# Nanobody substitutions against a ribbon-helix-helix protein

The target is a ribbon-helix-helix domain-containing protein from Caulobacteraceae.

Target sequence: MPGLKKRSLLLGGHATSVALEPEFWAVLEDMSAKRKTSLAKLIAAIDGERGDHLLASSCRLTALAYSLSVPERARGRSPKEQPPSKPDVAQT

Starting nanobody, numbered sequentially along the chain: DVQLVESGGGLVQAGGSLGLSCAASGTIRSFDQVGWYRQAPGKQREMVATSMFKSITNYADSAKGRFTISRDNAKNTVYLQMNSLKPEDTAVYYCNYERYRFGSRATNYWGQGTQVTVSS

A model of the two together, with the target as the first chain:
Amino acid sequence: MPGLKKRSLLLGGHATSVALEPEFWAVLEDMSAKRKTSLAKLIAAIDGERGDHLLASSCRLTALAYSLSVPERARGRSPKEQPPSKPDVAQT
Amino acid sequence: DVQLVESGGGLVQAGGSLGLSCAASGTIRSFDQVGWYRQAPGKQREMVATSMFKSITNYADSAKGRFTISRDNAKNTVYLQMNSLKPEDTAVYYCNYERYRFGSRATNYWGQGTQVTVSS
């Protein structure tokens, strides 16, 4: 029984229903927590930049790219070695 | 591996304007954070502006109303428009890209910085 979990979100002052599999909700909740923003704000931002894609599809693709650390358009490129997190400057 | 290169720094008179650009060698994802930070001599590096998506922006109090961050994800470029510049804005400005991944800490990429000098 494939289960979509429906949530009602206030997006731009309008109630909007989004139905996603629970695994995608878990990833989106992790994203919003790590960015110190609300799930509603995150989904609203995805909605505002989705172009021709359906909102649910854009949410799933965003969750996938976040989980795999790949471009949101699912390209075949991957980042290689990453620089240090902060420059080593004189301690203050 | 993402490399960031800032440009647009220079000398400008107080009250003037300056536009900074940051070009990334790889994809900047819309849901990751980009930002501008600055460090003046003898001071700690401080946040100036950040952006996630186009709609989620944050500014330091010293920058509000004067500075505008923007991003062009198709060009993998981040901008900082600085207006009404003051001598206290003098600093090295750094571009930052903070990439998030589920189940891991964020990875930060930094540019080498561009000098902005505001003369009175």
């Amino acid at each position: 029984m494939p289960g979509l979990k429906k949530r009602s979100l206030l997006l731009g002052g309008h109630a909007t229903s989004v139905a996603l599999e629970p695994e995608f909700w878990a990833v989106l909740e992790d994203m919003s927590a790590k960015r110190k923003t609300s799930l509603a704000k995150l989904i609203a931002a995805i909605d505002g930049e989705r172009g021709d894609h359906l909102l649910a599809s854009s949410c799933r693709l965003t969750a996938l790219a976040y989980s795999l650390s790949v471009p949101e358009r699912a390209r075949g490129r991957s980042p290689k070695e990453q620089p240090p997190s902060k420059p080593d400057v004189a301690q203050t | 591996d993402v490399q960031l290169v800032e440009s647009g720094g220079g000398l400008v008179q107080a009250g003037g304007s300056l536009g900074l650009s940051c070009a990334a060698s790889g994809t900047i994802r819309s849901f990751d954070q980009v930002g501008w930070y600055r460090q003046a001599p003898g001071k700690q590096r401080e946040m100036v502006a950040t952006s996630m998506f186009k709609s989620i922006t944050n500014y330091a109090d010293s920058a509000k109303g004067r500075f505008t961050i923007s991003r062009d994800n198709a060009k993998n470029t981040v901008y900082l428009q600085m207006n009404s510049l003051k001598p206290e804005d003098t600093a090295v400005y750094y571009c930052n890209y903070e990439r998030y991944r589920f189940g891991s800490r964020a990875t930060n990429y930094w540019g080498q910085g561009t000098q902005v000098t505001v003369s009175s």

All structures and effects on binding described here are computed estimates, not measurements.

## 1. Met52Phe + Phe102Leu

The starting design is the first incumbent, the best design so far. Its Met52, in CDR2, rests against target Arg35, and Phe102, in CDR3, against target Val27, Asp30, Tyr66 and Ser67. For Met52Phe + Phe102Leu, the predicted verdict is neutral, so neither substitution is carried forward. In a shifted pose, Phe52 adds target Met31 and Leu42, while Leu102 meets only target Leu68. Gain and loss may cancel.

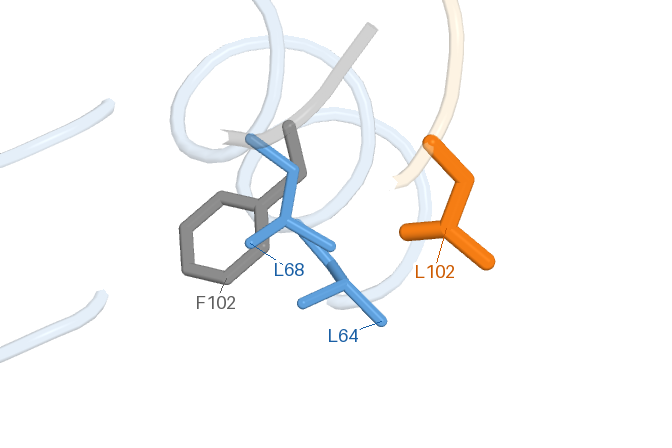
Phe102Leu near target Leu64 and Leu68, with the old binder laid onto the new pose (old side chain gray, new one orange, target residues blue). In every panel, a dashed line is a polar contact in that particular model; the description keeps to bonds found in a majority of the models.

## 2. Ser55Asn + Tyr100Arg

Ser55 in CDR2 grazes target Ala45 and Glu49; Tyr100 in CDR3 lies against target Lys34, Arg35 and Tyr66. When Ser55Asn + Tyr100Arg is introduced, predicted binding declines. The variant cannot be placed reliably, but an arginine beside the target's lysine and arginine would plausibly be repelled.

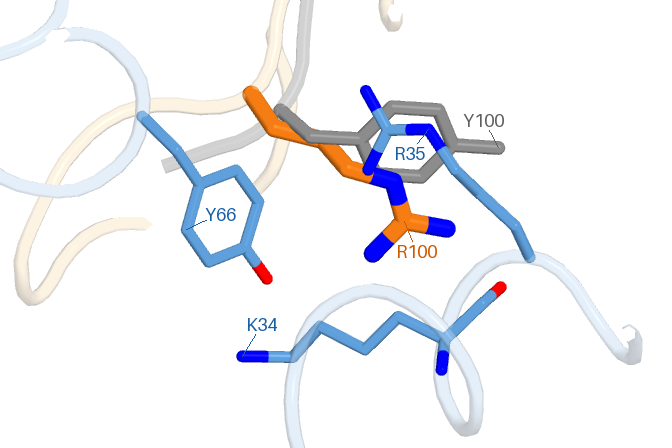
Tyr100Arg near target Lys34, Arg35 and Tyr66, with the variant laid onto the earlier pose.

## 3. Ile56Phe + Asn108Gly

Ile56 in CDR2 contacts target Ala45, and Asn108 in CDR3 brushes target Pro84. Variant Ile56Phe + Asn108Gly is modelled as a compromised binder. Its position is uncertain, leaving crowding by the ring and loosening by the glycine as conjectures.

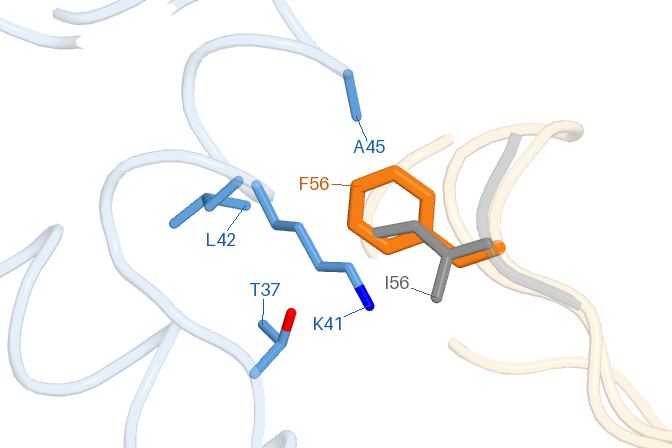
Ile56Phe near target Thr37, Lys41, Leu42 and Ala45, with the variant laid onto the earlier pose.

## 4. Gly103Ser + Ser104Met

Both CDR3 residues skim target Lys34, and Gly103 also skims target Asp30. Gly103Ser + Ser104Met is a predicted loss. No dependable pose emerges, and such faint original contacts do not explain the result.

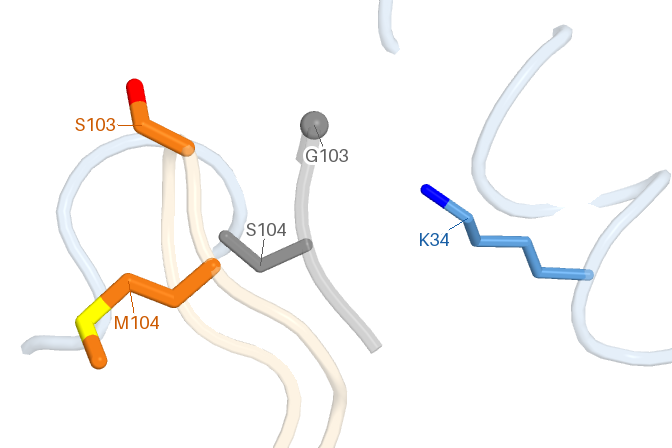
Gly103Ser and Ser104Met near target Lys34, with the variant laid onto the earlier pose.

## 5. Phe53Glu + Thr107Gly

Phe53 in CDR2 nestles among target Leu42, Ala45, Ile46 and Glu49; Thr107 in CDR3 has no lasting contact. With Phe53Glu + Thr107Gly, expected binding declines. The pose is unresolved, but a carboxylate probably suits neither this hydrophobic patch nor the target glutamate beside it.

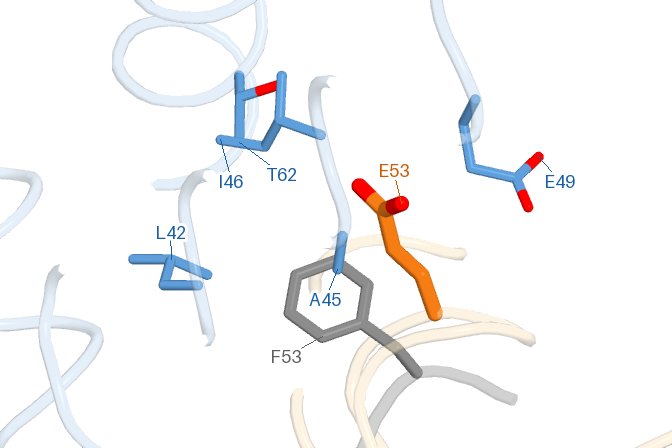
Phe53Glu with target Leu42, Ala45, Ile46, Glu49 and Thr62.

## 6. Arg29Tyr + Met52Trp

Arg29 in CDR1 hydrogen-bonds to the backbone of target Ala65, and Met52 leans on target Arg35. Variant Arg29Tyr + Met52Trp is predicted to be a greatly improved binder and becomes the incumbent.

Tyr29 rests on target Ala65, while Trp52 spans target Met31, Arg35, Thr37 and Leu42. As the pose shifts, binder Ser30 gains a hydrogen bond to target Glu49, and at target Arg35 a backbone hydrogen bond with binder Glu98 appears while the salt bridge from binder Asp32 disappears. The broad indole plausibly covers this surface better than methionine or phenylalanine, although its contribution is not isolated.

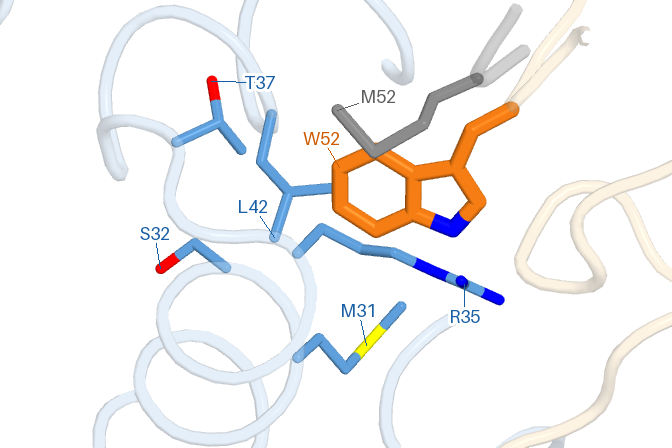
Met52Trp with target Met31, Ser32, Arg35, Thr37 and Leu42.

## 7. Phe31Gly + Tyr100Leu

Phe31 in CDR1 contacts target Met31, Ala65, Tyr66 and Ser69, and Tyr100 contacts target Lys34 and Arg35. For Phe31Gly + Tyr100Leu, the predicted verdict is a gain, and the pair joins the incumbent.

Gly31 only grazes target Met31, while Leu100 keeps both partners. Binder Arg101 and Ser104 lose backbone hydrogen bonds to target Lys34. Instead, Arg101 bonds to the backbone of target Ala65 and lies against Tyr66, and binder Phe102 pairs backbone to backbone with that tyrosine. Removing bulk may let CDR3 settle onto this helix.

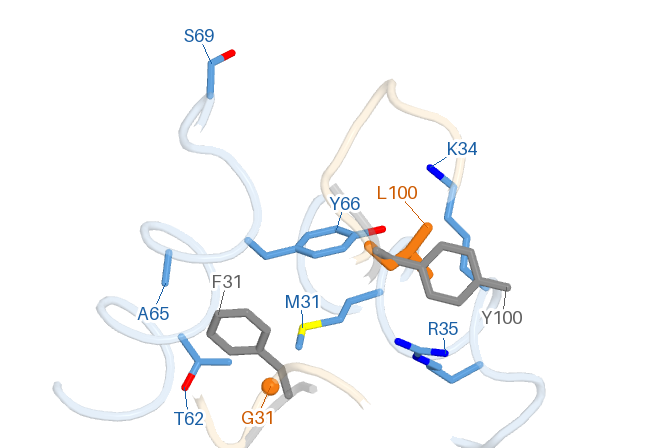
Phe31Gly and Tyr100Leu with target Met31, Lys34, Arg35, Ala65, Tyr66 and Ser69.

## 8. Ser30Gly + Gln33Glu

In CDR1, Ser30 hydrogen-bonds to target Glu49 and Gln33 rests on target Arg35. When Ser30Gly + Gln33Glu is introduced, predicted binding weakens. Glu33 forms a salt bridge with target Lys86, but Gly30 has no hydroxyl to offer Glu49. The lost bond may outweigh the new ion pair.

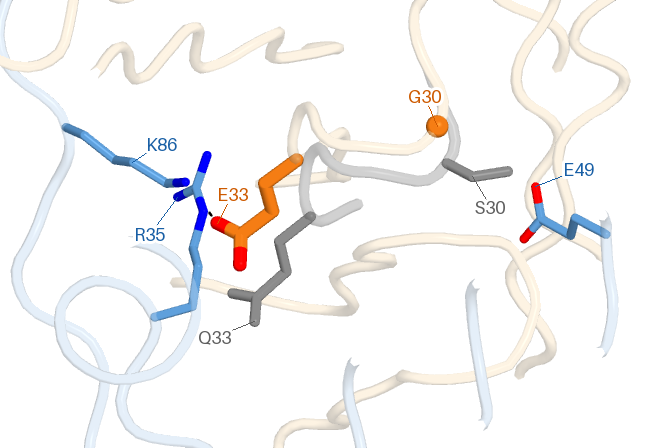
Ser30Gly and Gln33Glu with target Arg35, Glu49 and Lys86.

## 9. Lys54Arg + Arg101Leu

Lys54 in CDR2 touches target Glu49 and bonds to it through the binder backbone; Arg101 engages target Ala65 and Tyr66. Variant Lys54Arg + Arg101Leu is modelled as a severely compromised binder. Arg54 adds a salt bridge to target Glu49. Leu101 keeps its neighbours but cannot supply the hydrogen bond, and Phe102 loses its backbone pairing, suggesting that Arg101 helps anchor the loop.

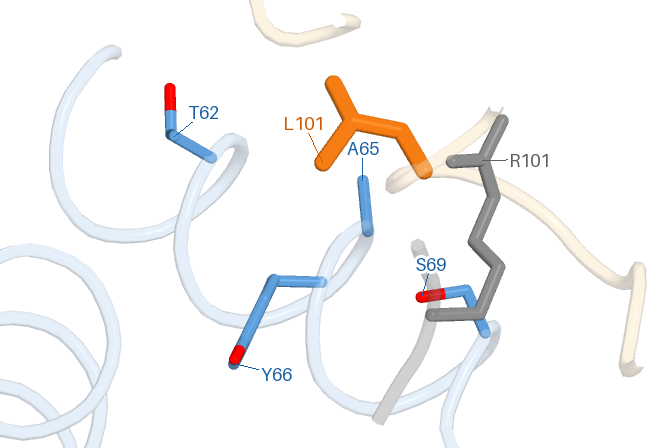
Arg101Leu near target Thr62, Ala65, Tyr66 and Ser69, with the old binder laid onto the new pose.

## 10. Phe53Tyr + Arg101Pro

Phe53 now contacts target Met31, Leu42, Ala45, Ile46 and Glu49, while Arg101 holds target Ala65 and Tyr66. Phe53Tyr + Arg101Pro is a predicted loss. Tyr53 gives up target Ile46, and Pro101 moves to target Ser69, Val70 and Pro71. Either a hydroxyl in the hydrophobic patch or the missing anchor could be responsible.

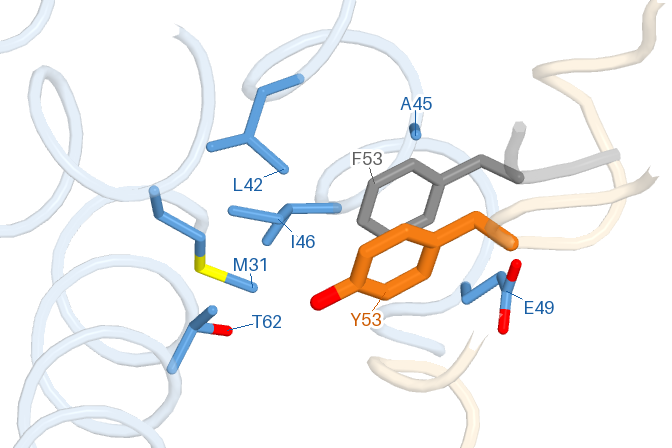
Phe53Tyr with target Met31, Leu42, Ala45, Ile46, Glu49 and Thr62.

## 11. Phe102Gly + Tyr109Phe

Phe102 lies against target Asp30 and Tyr66, pairing with the latter's backbone; Tyr109 in CDR3 has no stable partner. With Phe102Gly + Tyr109Phe, expected binding declines. Phe109 remains unengaged, while Gly102 loses the pairing and only brushes the surface. A side chain at 102 probably helps hold the backbone in place.

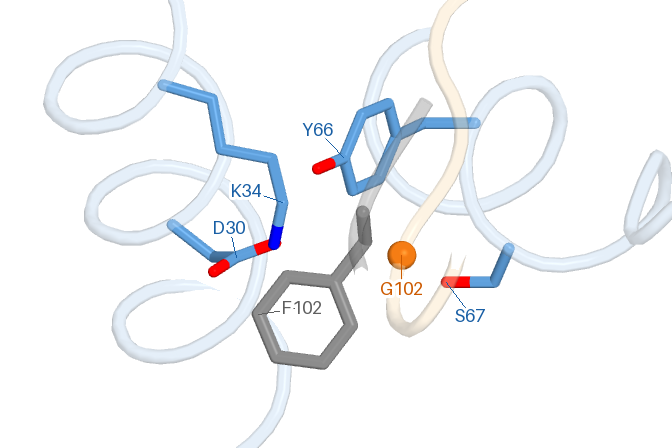
Phe102Gly with target Asp30, Lys34, Tyr66 and Ser67.

## 12. Trp52Leu + Leu100Phe

Trp52 covers target Met31, Arg35, Thr37 and Leu42, and Leu100 meets target Lys34 and Arg35. Variant Trp52Leu + Leu100Phe is predicted to be a poorer binder. Phe100 keeps both contacts, but Leu52 retains only Arg35. That target arginine trades its salt bridge with binder Glu98 for one with Asp32, and binder Arg101 brings a like charge close. Reduced coverage at 52 is a likely cost.

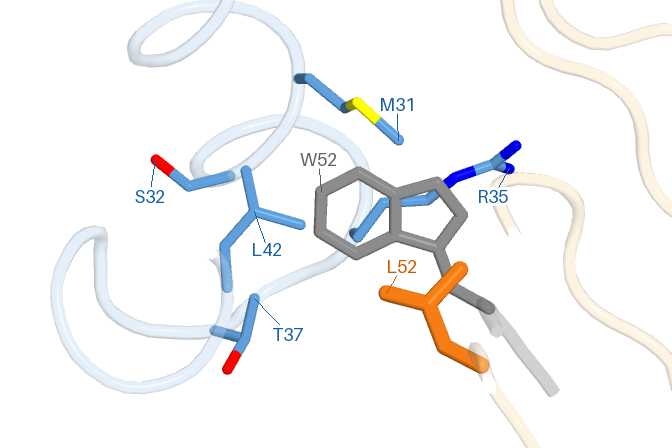
Trp52Leu with target Met31, Ser32, Arg35, Thr37 and Leu42.

## 13. Gly31Arg + Asn108Trp

Gly31 skims target Met31, and Asn108 now lacks a persistent contact. For Gly31Arg + Asn108Trp, the predicted verdict is a large loss. The nanobody docks differently, with Trp108 on target Glu72 and Arg73 and Arg31 just reaching target Ala65. The added bulk may be incompatible with the incumbent's pose.

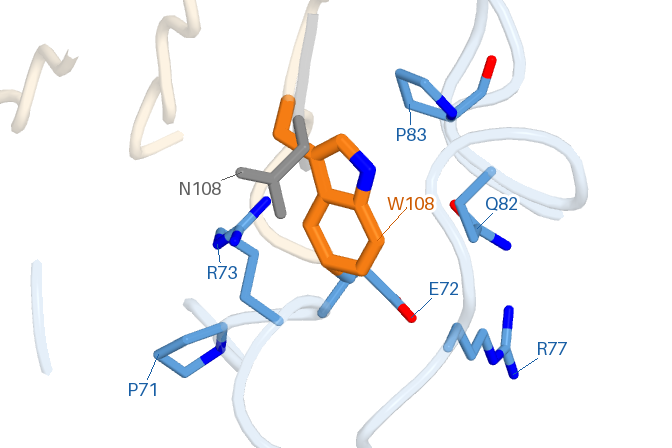
Asn108Trp near target Pro71, Glu72, Arg73 and Arg77, with the old binder laid onto the new pose.

## 14. Phe102Val + Tyr109Arg

Phe102 contacts target Asp30 and Tyr66, whereas Tyr109 is unengaged. When Phe102Val + Tyr109Arg is introduced, predicted binding falls. Arg109 forms a salt bridge with target Glu72, and Val102 touches target Tyr66 and Ser67, but the backbone pairing vanishes and Arg101 leaves its anchor. Valine may be too short, or the new salt bridge may pull the loop away.

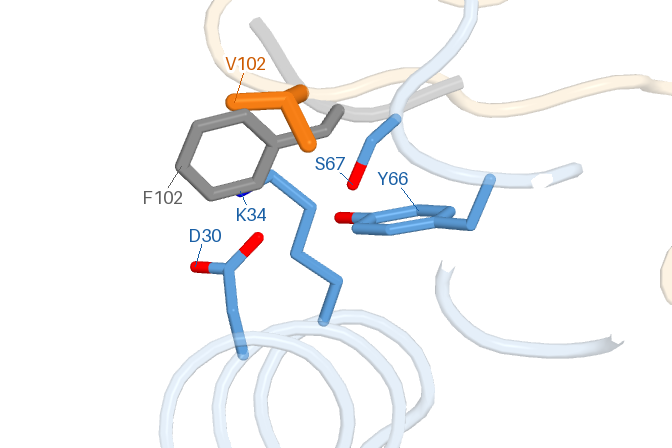
Phe102Val with target Asp30, Lys34, Tyr66 and Ser67.

## 15. Glu98Leu + Arg101Tyr

Glu98 in CDR3 holds target Arg35 by a salt bridge and a backbone hydrogen bond; Arg101 engages target Ala65 and Tyr66. Variant Glu98Leu + Arg101Tyr is modelled as a much weaker binder. Leu98 scarcely reaches the arginine, and Tyr101 relocates to target Lys34, Leu68 and Val70. New hydrogen bonds from binder Gln33 and Gly103 apparently cannot replace the lost polar anchors.

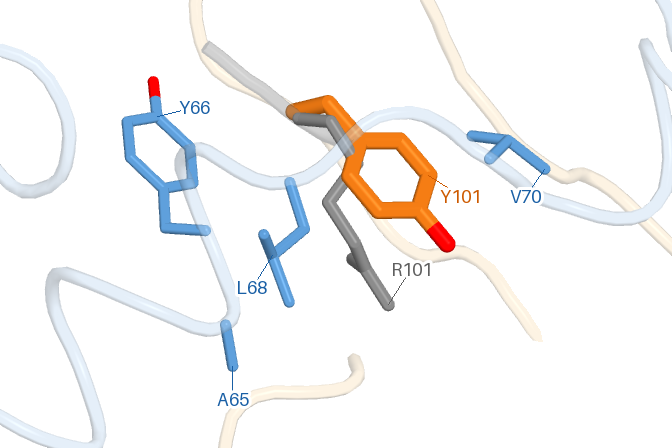
Arg101Tyr with target Ala65, Tyr66, Leu68 and Val70.

## 16. Ser30Thr + Leu100Ala

Ser30 bonds to target Glu49, and Leu100 rests on target Lys34 and Arg35. Ser30Thr + Leu100Ala is a large predicted loss. Thr30 leaves Glu49 for target Ala65, Tyr66 and Val70, and Ala100 makes only glancing contacts. Binder Arg101 and Phe102 lose their bonds to the helix backbone, suggesting that the pair unseats both loops.

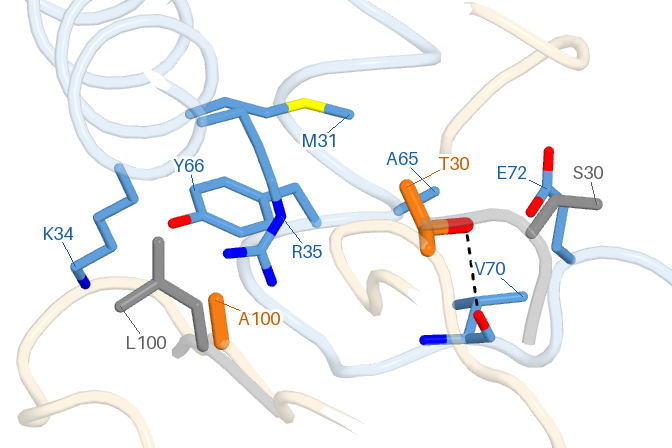
Ser30Thr and Leu100Ala near target Lys34, Arg35, Ala65, Tyr66 and Val70, with the old binder laid onto the new pose.

## 17. Gln33Glu + Phe102Leu

Gln33 lies against target Arg35, and Phe102 against target Asp30 and Tyr66. With Gln33Glu + Phe102Leu, predicted binding improves, and the variant becomes the incumbent.

Glu33 forms salt bridges with target Arg35 and Lys86. Leu102 preserves the backbone pairing and adds target Ser67. Binder Asn96 and framework Tyr37 also engage target Lys86, with Tyr37 reaching Pro87. The acid plausibly draws this basic loop onto the nanobody. Both substitutions appeared earlier without a net gain, so their value seems to depend on context.

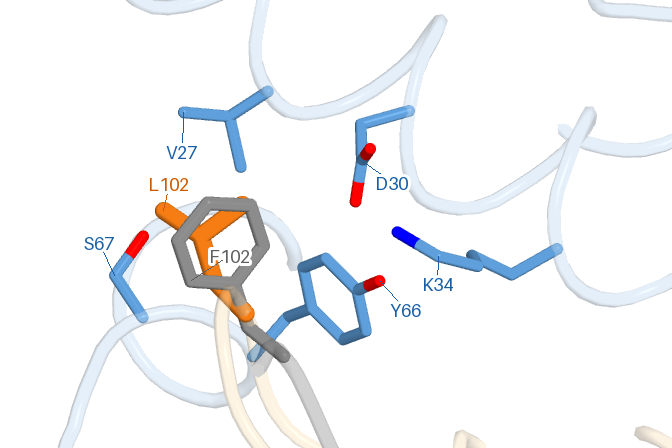
Phe102Leu with target Val27, Asp30, Lys34, Tyr66 and Ser67.

## 18. Tyr29Ser + Ser30Gly

Tyr29 no longer has a steady partner, while Ser30 still bonds to target Glu49. Variant Tyr29Ser + Ser30Gly is predicted to be a severely compromised binder. Ser29 remains unengaged and Gly30 loses the hydrogen bond. The contacts alone do not explain so large a drop; Tyr29 might support the shape of CDR1.

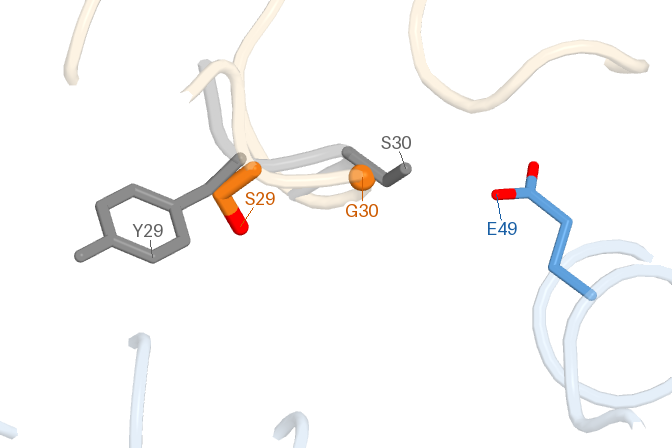
Tyr29Ser and Ser30Gly with target Glu49.

## 19. Ser30Gly + Ser104Arg

Ser30 bonds to target Glu49, and Ser104 has no lasting contact. For Ser30Gly + Ser104Arg, the predicted verdict is a loss. Arg104 gains a hydrogen bond to target Ser69, but Gly30 loses touch with the target. Every variant that breaks the bond from position 30 to Glu49 fares worse, which suggests it matters, though none changes Ser30 alone.

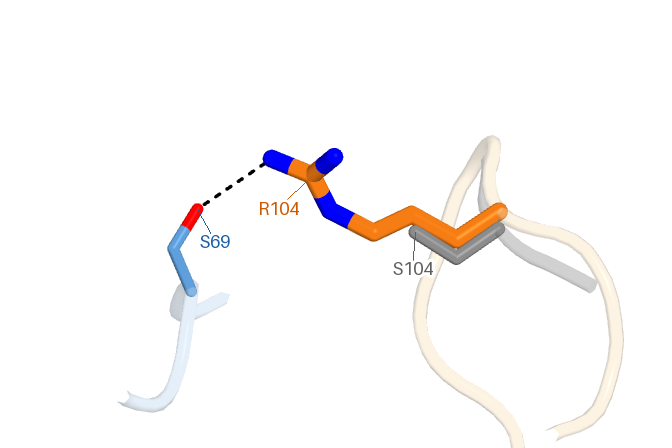
Ser104Arg with target Ser69.

## What the target wants from a binder

The best design is that of trial 17, carrying Arg29Tyr + Phe31Gly + Gln33Glu + Met52Trp + Tyr100Leu + Phe102Leu. Its interface is modelled with confidence, and it is predicted to bind far better than the start.

Final sequence: DVQLVESGGGLVQAGGSLGLSCAASGTIYSGDEVGWYRQAPGKQREMVATSWFKSITNYADSAKGRFTISRDNAKNTVYLQMNSLKPEDTAVYYCNYERLRLGSRATNYWGQGTQVTVSS

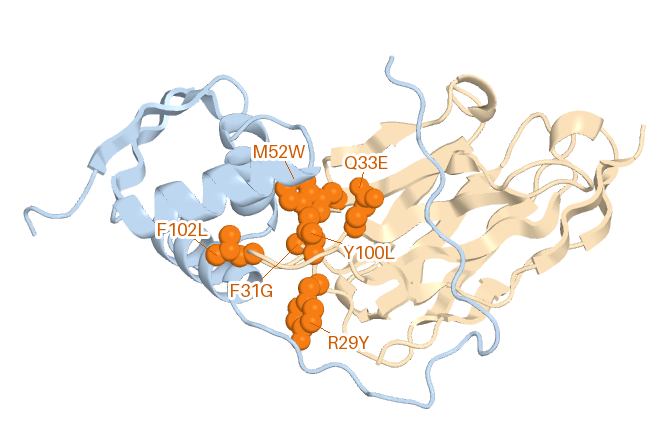
The final complex, with the target pale blue, the binder pale orange and side chains that differ from the start as orange spheres.

Because substitutions come in pairs, preferences at single positions are inferences. The predictions favor large hydrophobic rings in CDR2: Trp52 over target Met31, Arg35, Thr37 and Leu42, and Phe53 reaching target Ile46, with Ile56 alongside on Ala45. At the edge of this patch, target Glu49 accepts hydrogen bonds from binder Ser30 and the backbone of Lys54.

Target Arg35 and Lys86 favor acids at binder positions 33 and 98, with framework Tyr37 and Trp110 supporting the Lys86 loop. In CDR3, the favored arrangement is leucine at 100 against target Lys34 and Arg35, arginine at 101 bonded to the backbone of target Ala65, and leucine or phenylalanine at 102 paired with target Tyr66. Glycine at 31 appears to leave room for it, and Tyr29 seems worth retaining.

The predictions disfavor replacing Ser30, Glu98 or Arg101, shrinking position 52, adding polarity at 53, placing arginine at 31 or 100, and trimming 100 to alanine or 102 to valine or glycine. A new salt bridge or hydrogen bond is unlikely to help if it comes at the expense of these anchors.